# Tuning a minibinder against a Mesorhizobium aldehyde-activating protein

The target, an aldehyde-activating protein from Mesorhizobium: MITRRAECSCGQLSAVCSGEIVRISVCHCLDCKRRTGSAFSCNVRFKEGDVSIQGRAADFTRIGEQGGRVSYSFCPDCGTTVHYRIDTQPGVIAIPVGAFADPSFPPPFQSFYHDSRRCEWVEISAEPLAKIG

The starting minibinder, 75 residues long: QSRKERLRWLIRQLAILADFYNVDLDEEVRELMRELEENDDEEDLDKIREAIVAYFVLIAELNGDYGDGGGSSSN

A model of the two together, with the target as the first chain:
């Protein structure tokens, strides 16, 4: 069993993930770009029961471009989002891949809004990659 | 780095994702794994890759999954 640790920049908010990866994806939607300050987001999902959260979090909830509620948990001291949930996808916790700070983290296998919203100068070299939307 | 190791990992991930969403791909996963273990040339591996991609797209479509942006369907 592989155990993986994600944490905020200052280390006080963390998620220890001890289960199988359910999904690793890139999302090019406009909300993901705004929230992350990046040309895209990259996130991994685990079953809720496989994730142990430690530390203090502040929450921000918004309605996504397609109407779903998204709840982000971030460190109030340093600003890093460590985990989040989408109410239309119950039973999983999503974690930004970057919070693991691991250049050997497994690559994504799905890319959402890949044809419709991806910045033209962004190439996702992961292979194979399922391109959706 | 082994292309077969990557594809083997993805077939396992396909099974996990399908099970999470209650999509029955058990026979398809077994056949993909058998084909992967029996073949080494690039043409066969390309066909396995394409099938894996098609199944990941299928699972997303069946469940209305449009990513991390909090969207329901794109209607």
């Amino acid at each position: 069993m592989i155990t993986r640790r994600a944490e905020c920049s200052c280390g006080q908010l963390s998620a220890v993930c001890s289960g199988e990866i359910v999904r690793i994806s890139v999302c090019h939607c406009l909300d993901c770009k705004r929230r992350t300050g990046s040309a895209f987001s990259c996130n991994v999902r685990f079953k809720e029961g496989d994730v142990s959260i430690q530390g203090r979090a502040a929450d921000f909830t918004r309605i996504g471009e397609q109407g779903g509620r998204v709840s982000y948990s971030f460190c109030p001291d340093c600003g890093t989002t460590v985990h989040y949930r989408i109410d239309t996808q119950p039973g999983v916790i999503a974690i930004p891949v970057g919070a693991f700070a691991d250049p050997s983290f497994p690559p994504p296998f799905q890319s959402f809004y890949h044809d419709s919203r991806r910045c033209e100068w962004v190439e996702i070299s992961a292979e194979p990659l399922a391109k959706i939307g | 780095q082994s292309r077969k190791e990557r594809l083997r990992w993805l077939i396992r991930q396909l099974a996990i994702l399908a099970d999470f969403y209650n999509v029955d791909l058990d026979e398809e996963v077994r056949e993909l794994m058998r084909e992967l273990e029996e073949n080494d040339d690039e043409e066969d591996l390309d066909k396995i890759r394409e099938a894996i991609v098609a199944y990941f797209v299928l699972i997303a479509e069946l469940n209305g999954d449009y990513g991390d942006g909090g969207g329901s369907s794109s209607n």

Binder helices 1 and 3 cover a largely nonpolar surface that includes target V22, F109, P128 and A130. The binder's glycine-rich tail runs into a more polar region, where its D65 pairs with target R23 and its D68 with target R23 and R45.

All structures and binding effects here are computed, and none has been tested by experiment. Each variant is made from, and compared with, the best design so far, called the working design.

## Variant 1: R49->A

The predicted effect of R49->A on binding, judged against the starting design, is an improvement. In helix 3, alanine gives up a salt bridge to target E127 but still rests on target P128. The ion pair may be worth less than the cost of holding a long, flexible arginine in place. A49 is carried forward.

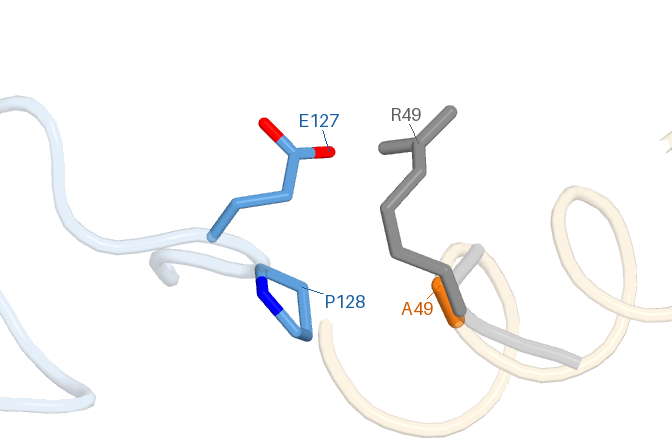
R49->A beside target E127 and P128, with the old side chain gray, the new one orange and target residues blue. The close-ups each come from a single predicted structure, whose polar contacts are dashed; the text goes by what most predictions agree on, which may be fewer bonds.

## Variant 2: F56->D/Y66->F

The computed verdict on F56->D/Y66->F is greatly reduced binding. Binder D56 hydrogen-bonds to target Q110 but puts a charge against target F109, which loses its contacts with binder W9 and Q13. In the tail, F66 meets target Y113 and I132. Burying a carboxylate is a plausible cost, though neither replacement is tested alone.

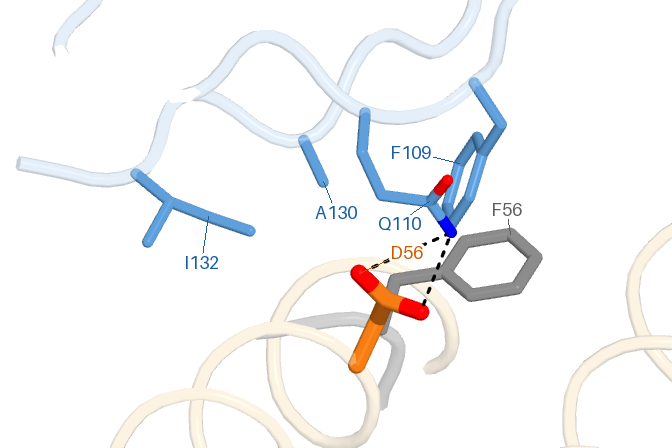
F56->D among target F109, Q110, A130 and I132.

## Variant 3: W9->I/F56->V

Carrying W9->I/F56->V, the binder is predicted to bind worse than the working design. Helix 1's W9 lies against target P106 and F109, whereas isoleucine finds no lasting partner. Binder V56 still reaches target F109 and adds Q110 and A130. Removing both aromatics probably leaves this nonpolar patch less well covered.

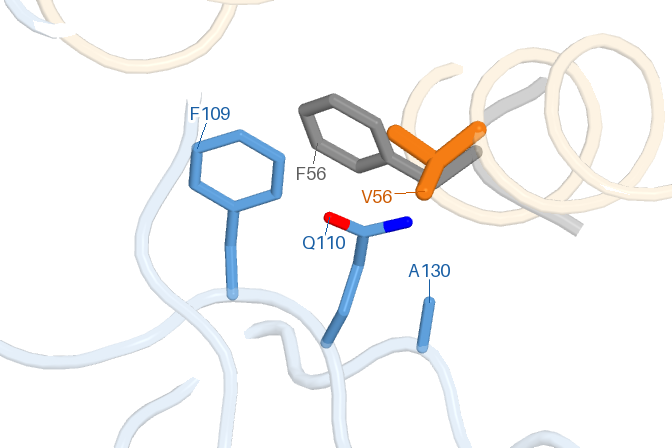
F56->V near target F109, Q110 and A130.

## Variant 4: V57->I

Judged against the working design, V57->I confers essentially no change in modelled binding. The larger helix 3 side chain settles against target I132, which valine only grazes, but the contact apparently adds little. V57 stays.

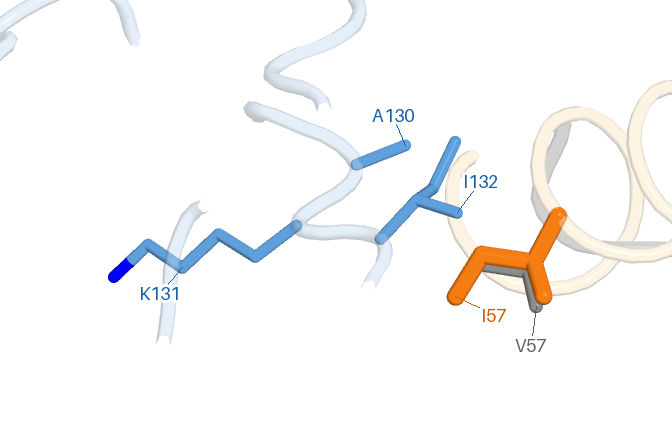
V57->I facing target A130, K131 and I132.

## Variant 5: E61->K/G69->D

E61->K/G69->D versus the working design comes out about equivalent in predicted binding. Helix 3's position 61 has no stable target contact either way. In the tail, D69 gains salt bridges to target R35 and R62 but sits near the like-charged target D31, while binder D68 loses its bridge to target R45. Gains and costs may cancel, and neither replacement is kept.

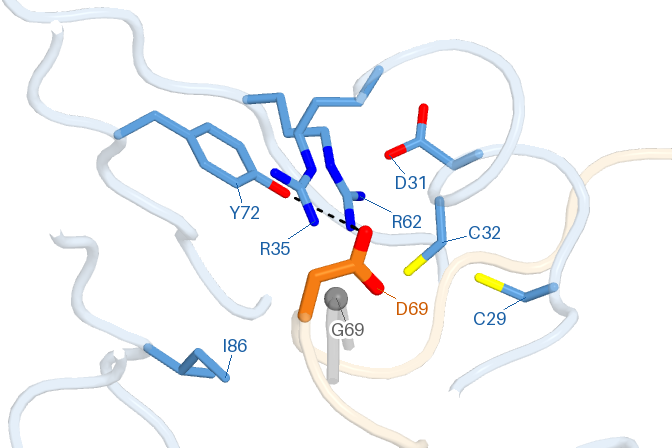
G69->D with target D31, R35, R62 and Y72.

## Variant 6: Q13->P/Y66->H

With Q13->P/Y66->H, the binder is expected to hold the target more tightly. Proline preserves glutamine's contact from helix 1 to target F109. Binder H66 hydrogen-bonds to target Q66, where tyrosine only brushed target F112 and Y113. Binder W9 and R12 also gain contacts with target I21 and E20, respectively, perhaps because proline bends the helix. Credit cannot be divided, and both replacements join the working design.

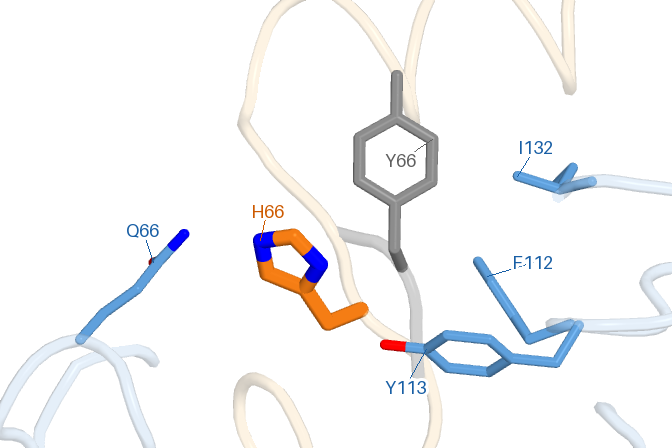
Y66->H near target Q66, F112 and Y113.

## Variant 7: R6->V/Y21->M

The modelled effect of R6->V/Y21->M on binding is neutral. In helix 1, valine loses arginine's hydrogen bonds to the backbone of target P107 and P108, while position 21 stays at the fringe, near target Q89. New packing elsewhere, including binder A60 on target I132, may compensate. The working design is unchanged.

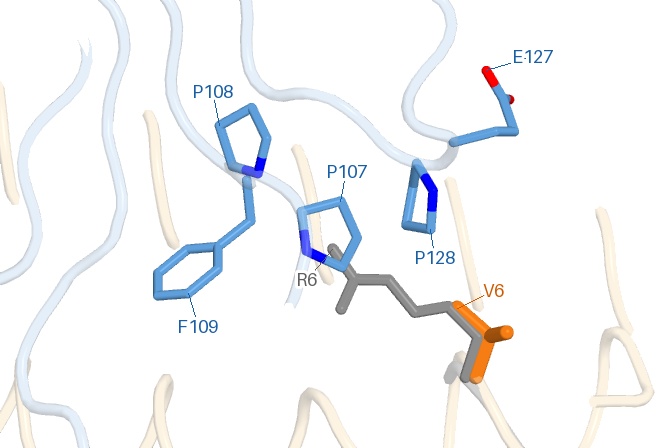
R6->V with target P107, P108, E127 and P128.

## Variant 8: L7->E/F20->Y

The verdict on L7->E/F20->Y is sharply reduced predicted binding. Glutamate forfeits leucine's contact from helix 1 to target P128, and binder R6 lets go of target P107 and P108. Further along the helix, Y20 keeps target V92 and adds V22. Either replacement could be too polar for its nonpolar surroundings.

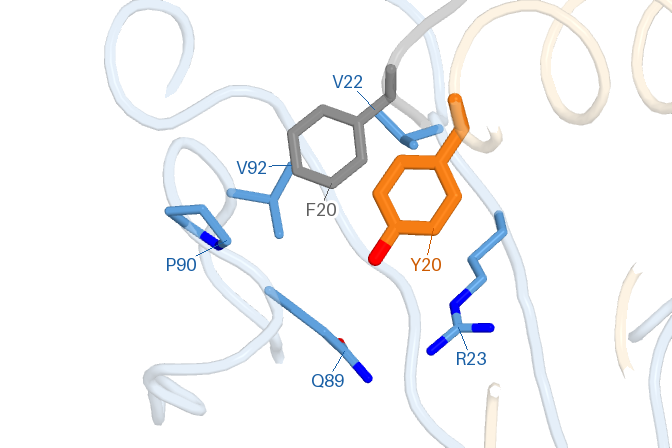
F20->Y beside target V22, P90 and V92.

## Variant 9: Y21->M/V57->F

Carrying Y21->M/V57->F, the binder is expected to bind much like the working design. Binder M21 makes no lasting target contact, and F57 leans on target I132. As with isoleucine, extra bulk at position 57 brings no evident benefit, and the pair is dropped.

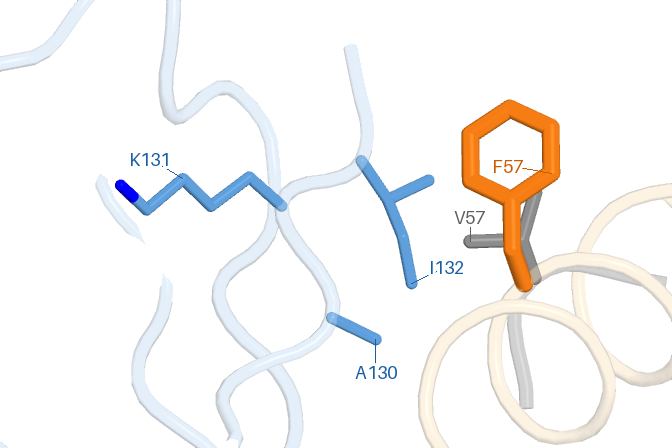
V57->F alongside target A130, K131 and I132.

## Variant 10: L17->Q/S72->P

Judged against the working design, L17->Q/S72->P confers improved predicted binding. Helix 1's L17 now only skims the target, whereas glutamine hydrogen-bonds to target Q110 and the backbone of target V22. In the tail, P72 keeps target C29 and adds Y113. The amide may satisfy polar groups that leucine cannot, and proline may stiffen a floppy segment. Their shares are unknown, and both are carried forward.

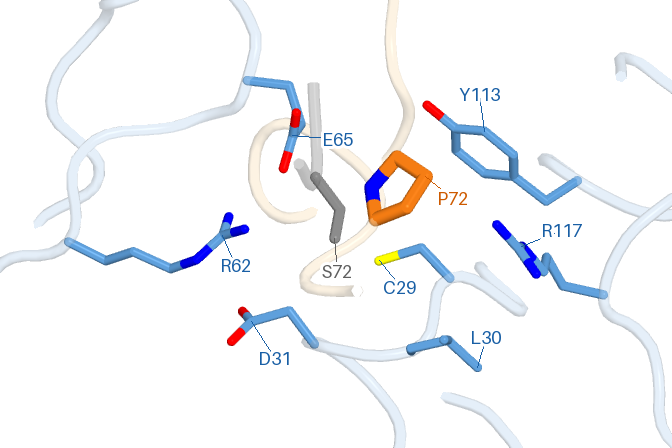
S72->P near target C29, L30 and Y113.

## Variant 11: G70->T

G70->T versus the working design is roughly a tie in computed binding. The tail exchanges a backbone hydrogen bond to target E65 for packing against target G64 and V70, seemingly an even trade. G70 stays.

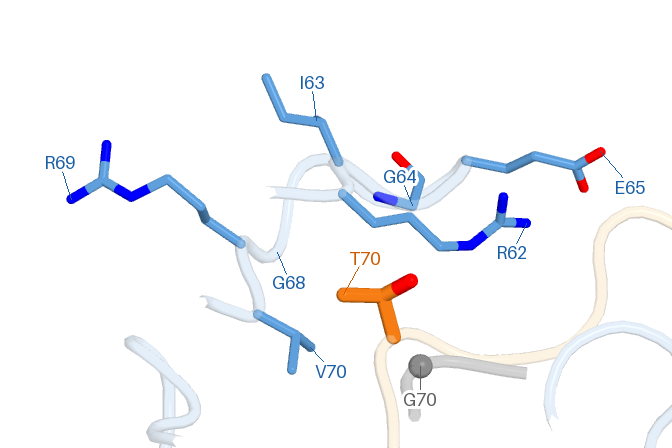
G70->T among target G64, E65 and V70.

## Variant 12: R12->I/P13->L

With R12->I/P13->L, the binder is predicted to hold the target far more loosely. Isoleucine loses the salt bridge from helix 1 to target E20. Binder L13 still touches target F109, but binder W9 separates from target I21 and F109. Lost charge pairing, a reshaped helix or both could be responsible.

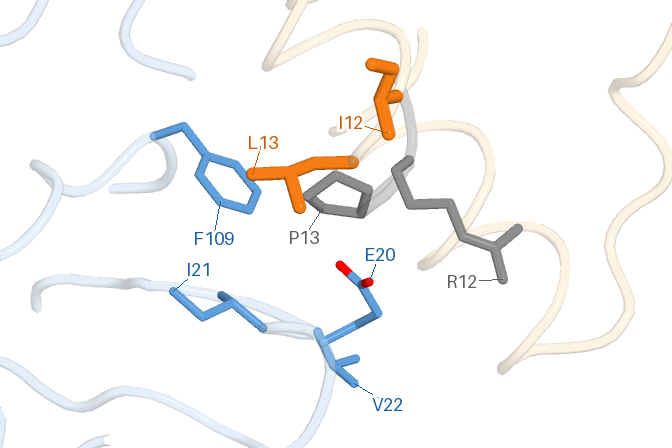
R12->I/P13->L with target E20, I21, V22 and F109.

## Variant 13: R12->H/D68->T

The computed effect of R12->H/D68->T on binding is a reduction. Binder H12 hardly reaches target E20. Threonine touches target C32 and Y84 but surrenders aspartate's salt bridges to target R23 and R45 and hydrogen bonds to S25 and N43. That pocket appears suited to a carboxylate, although position 12 may share the blame.

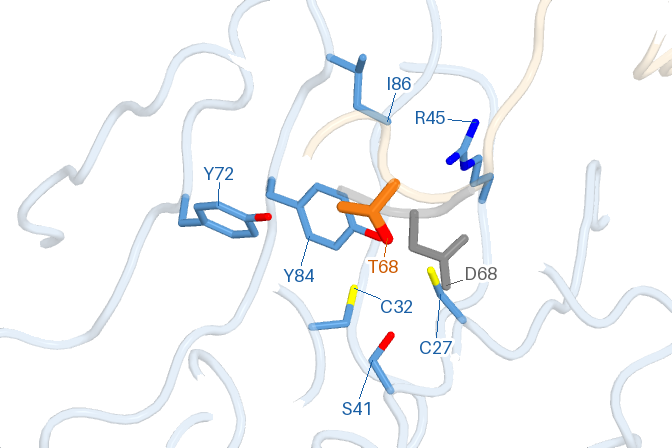
D68->T amid target C27, C32, R45 and Y84.

## Variant 14: H66->L

The modelled verdict on H66->L is essentially unchanged binding. Leucine loses histidine's side-chain hydrogen bonds to target Q66 and Y113, but lies against target E65 and Q66 and keeps the backbone bond to Y113. The side-chain bonds therefore seem replaceable. H66 stays.

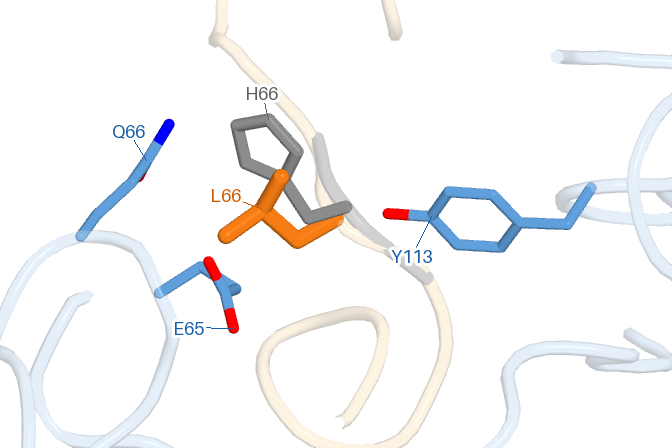
H66->L beside target E65, Q66 and Y113.

## Variant 15: L10->A/H66->Y

Carrying L10->A/H66->Y, the binder is predicted to bind worse than the working design. In helix 1, alanine still touches target F109 and P128 but probably fills the space less well, and binder R6 leaves target P107 and P108 for E127. Tyrosine loses the contact with target Q66, so either replacement may contribute.

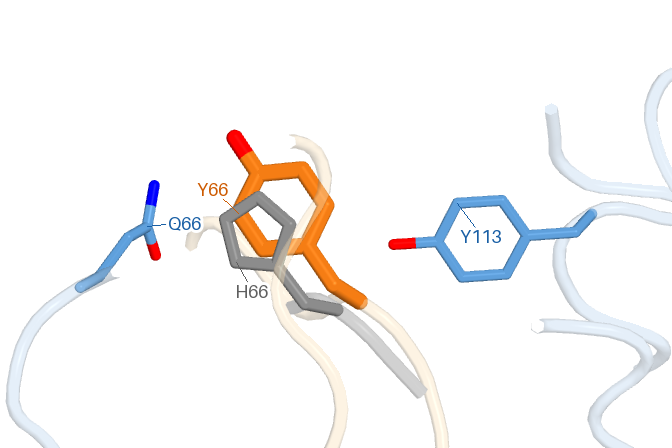
H66->Y near target Q66 and Y113.

## Variant 16: L10->F/R12->K

Judged against the working design, L10->F/R12->K confers greatly diminished predicted binding. Phenylalanine retains target F109 and P128, and lysine retains the bridge to target E20, so their own contacts do not explain the drop. Binder R6 again moves from target P107 and P108 to E127, hinting that the bulkier ring may displace helix 1.

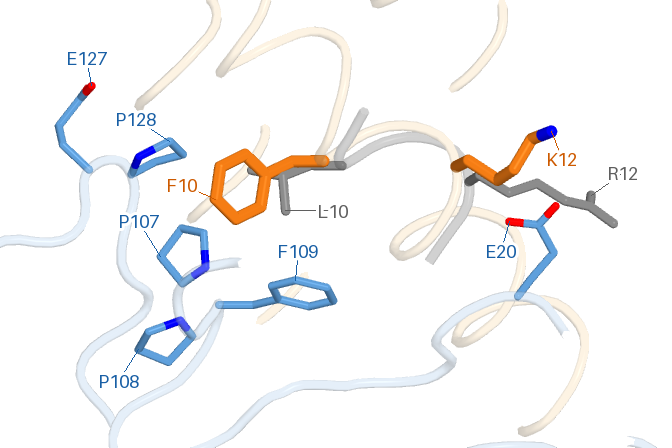
L10->F/R12->K with target E20, F109 and P128.

## The final design

The best design overall: QSRKERLRWLIRPLAIQADFYNVDLDEEVRELMRELEENDDEEDLDKIAEAIVAYFVLIAELNGDHGDGGGPSSN

It carries Q13->P/L17->Q/R49->A/Y66->H/S72->P and is predicted to bind far better than the start, with a confidently modelled interface.

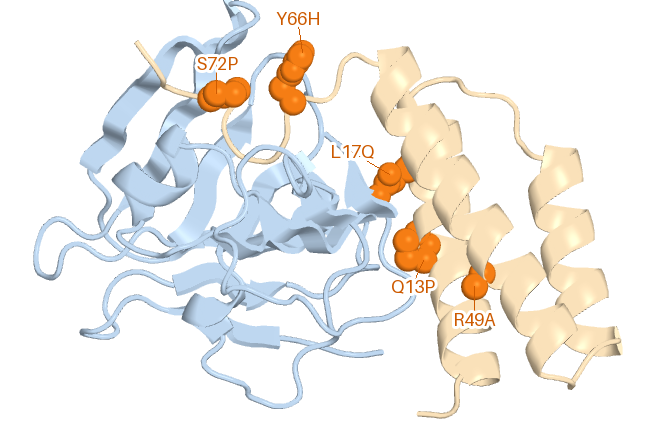
The whole final complex, with the target pale blue, the binder pale orange and side chains that differ from the start as orange spheres.

## What this target wants from a binder

The predictions favor well-fitted nonpolar cover around target F109 and P128: aromatics at binder positions 9 and 56, leucines at 7 and 10, and a small alanine at 49. Of these preferences, only alanine is tested alone.

They also favor polar groups with matching partners: binder R12 at target E20, binder Q17 between target V22 and Q110, and binder D68 at target R23 and R45. Binder P13, H66 and P72 accompany predicted gains, though leucine serves about as well at 66.

The models argue against acids on the nonpolar face, shrinking its aromatics, resizing binder L10, or stripping the charges from binder R12 and D68, with each warning drawn from paired replacements. Extra bulk at binder position 57 or added salt bridges from 69 bring no evident predicted gain.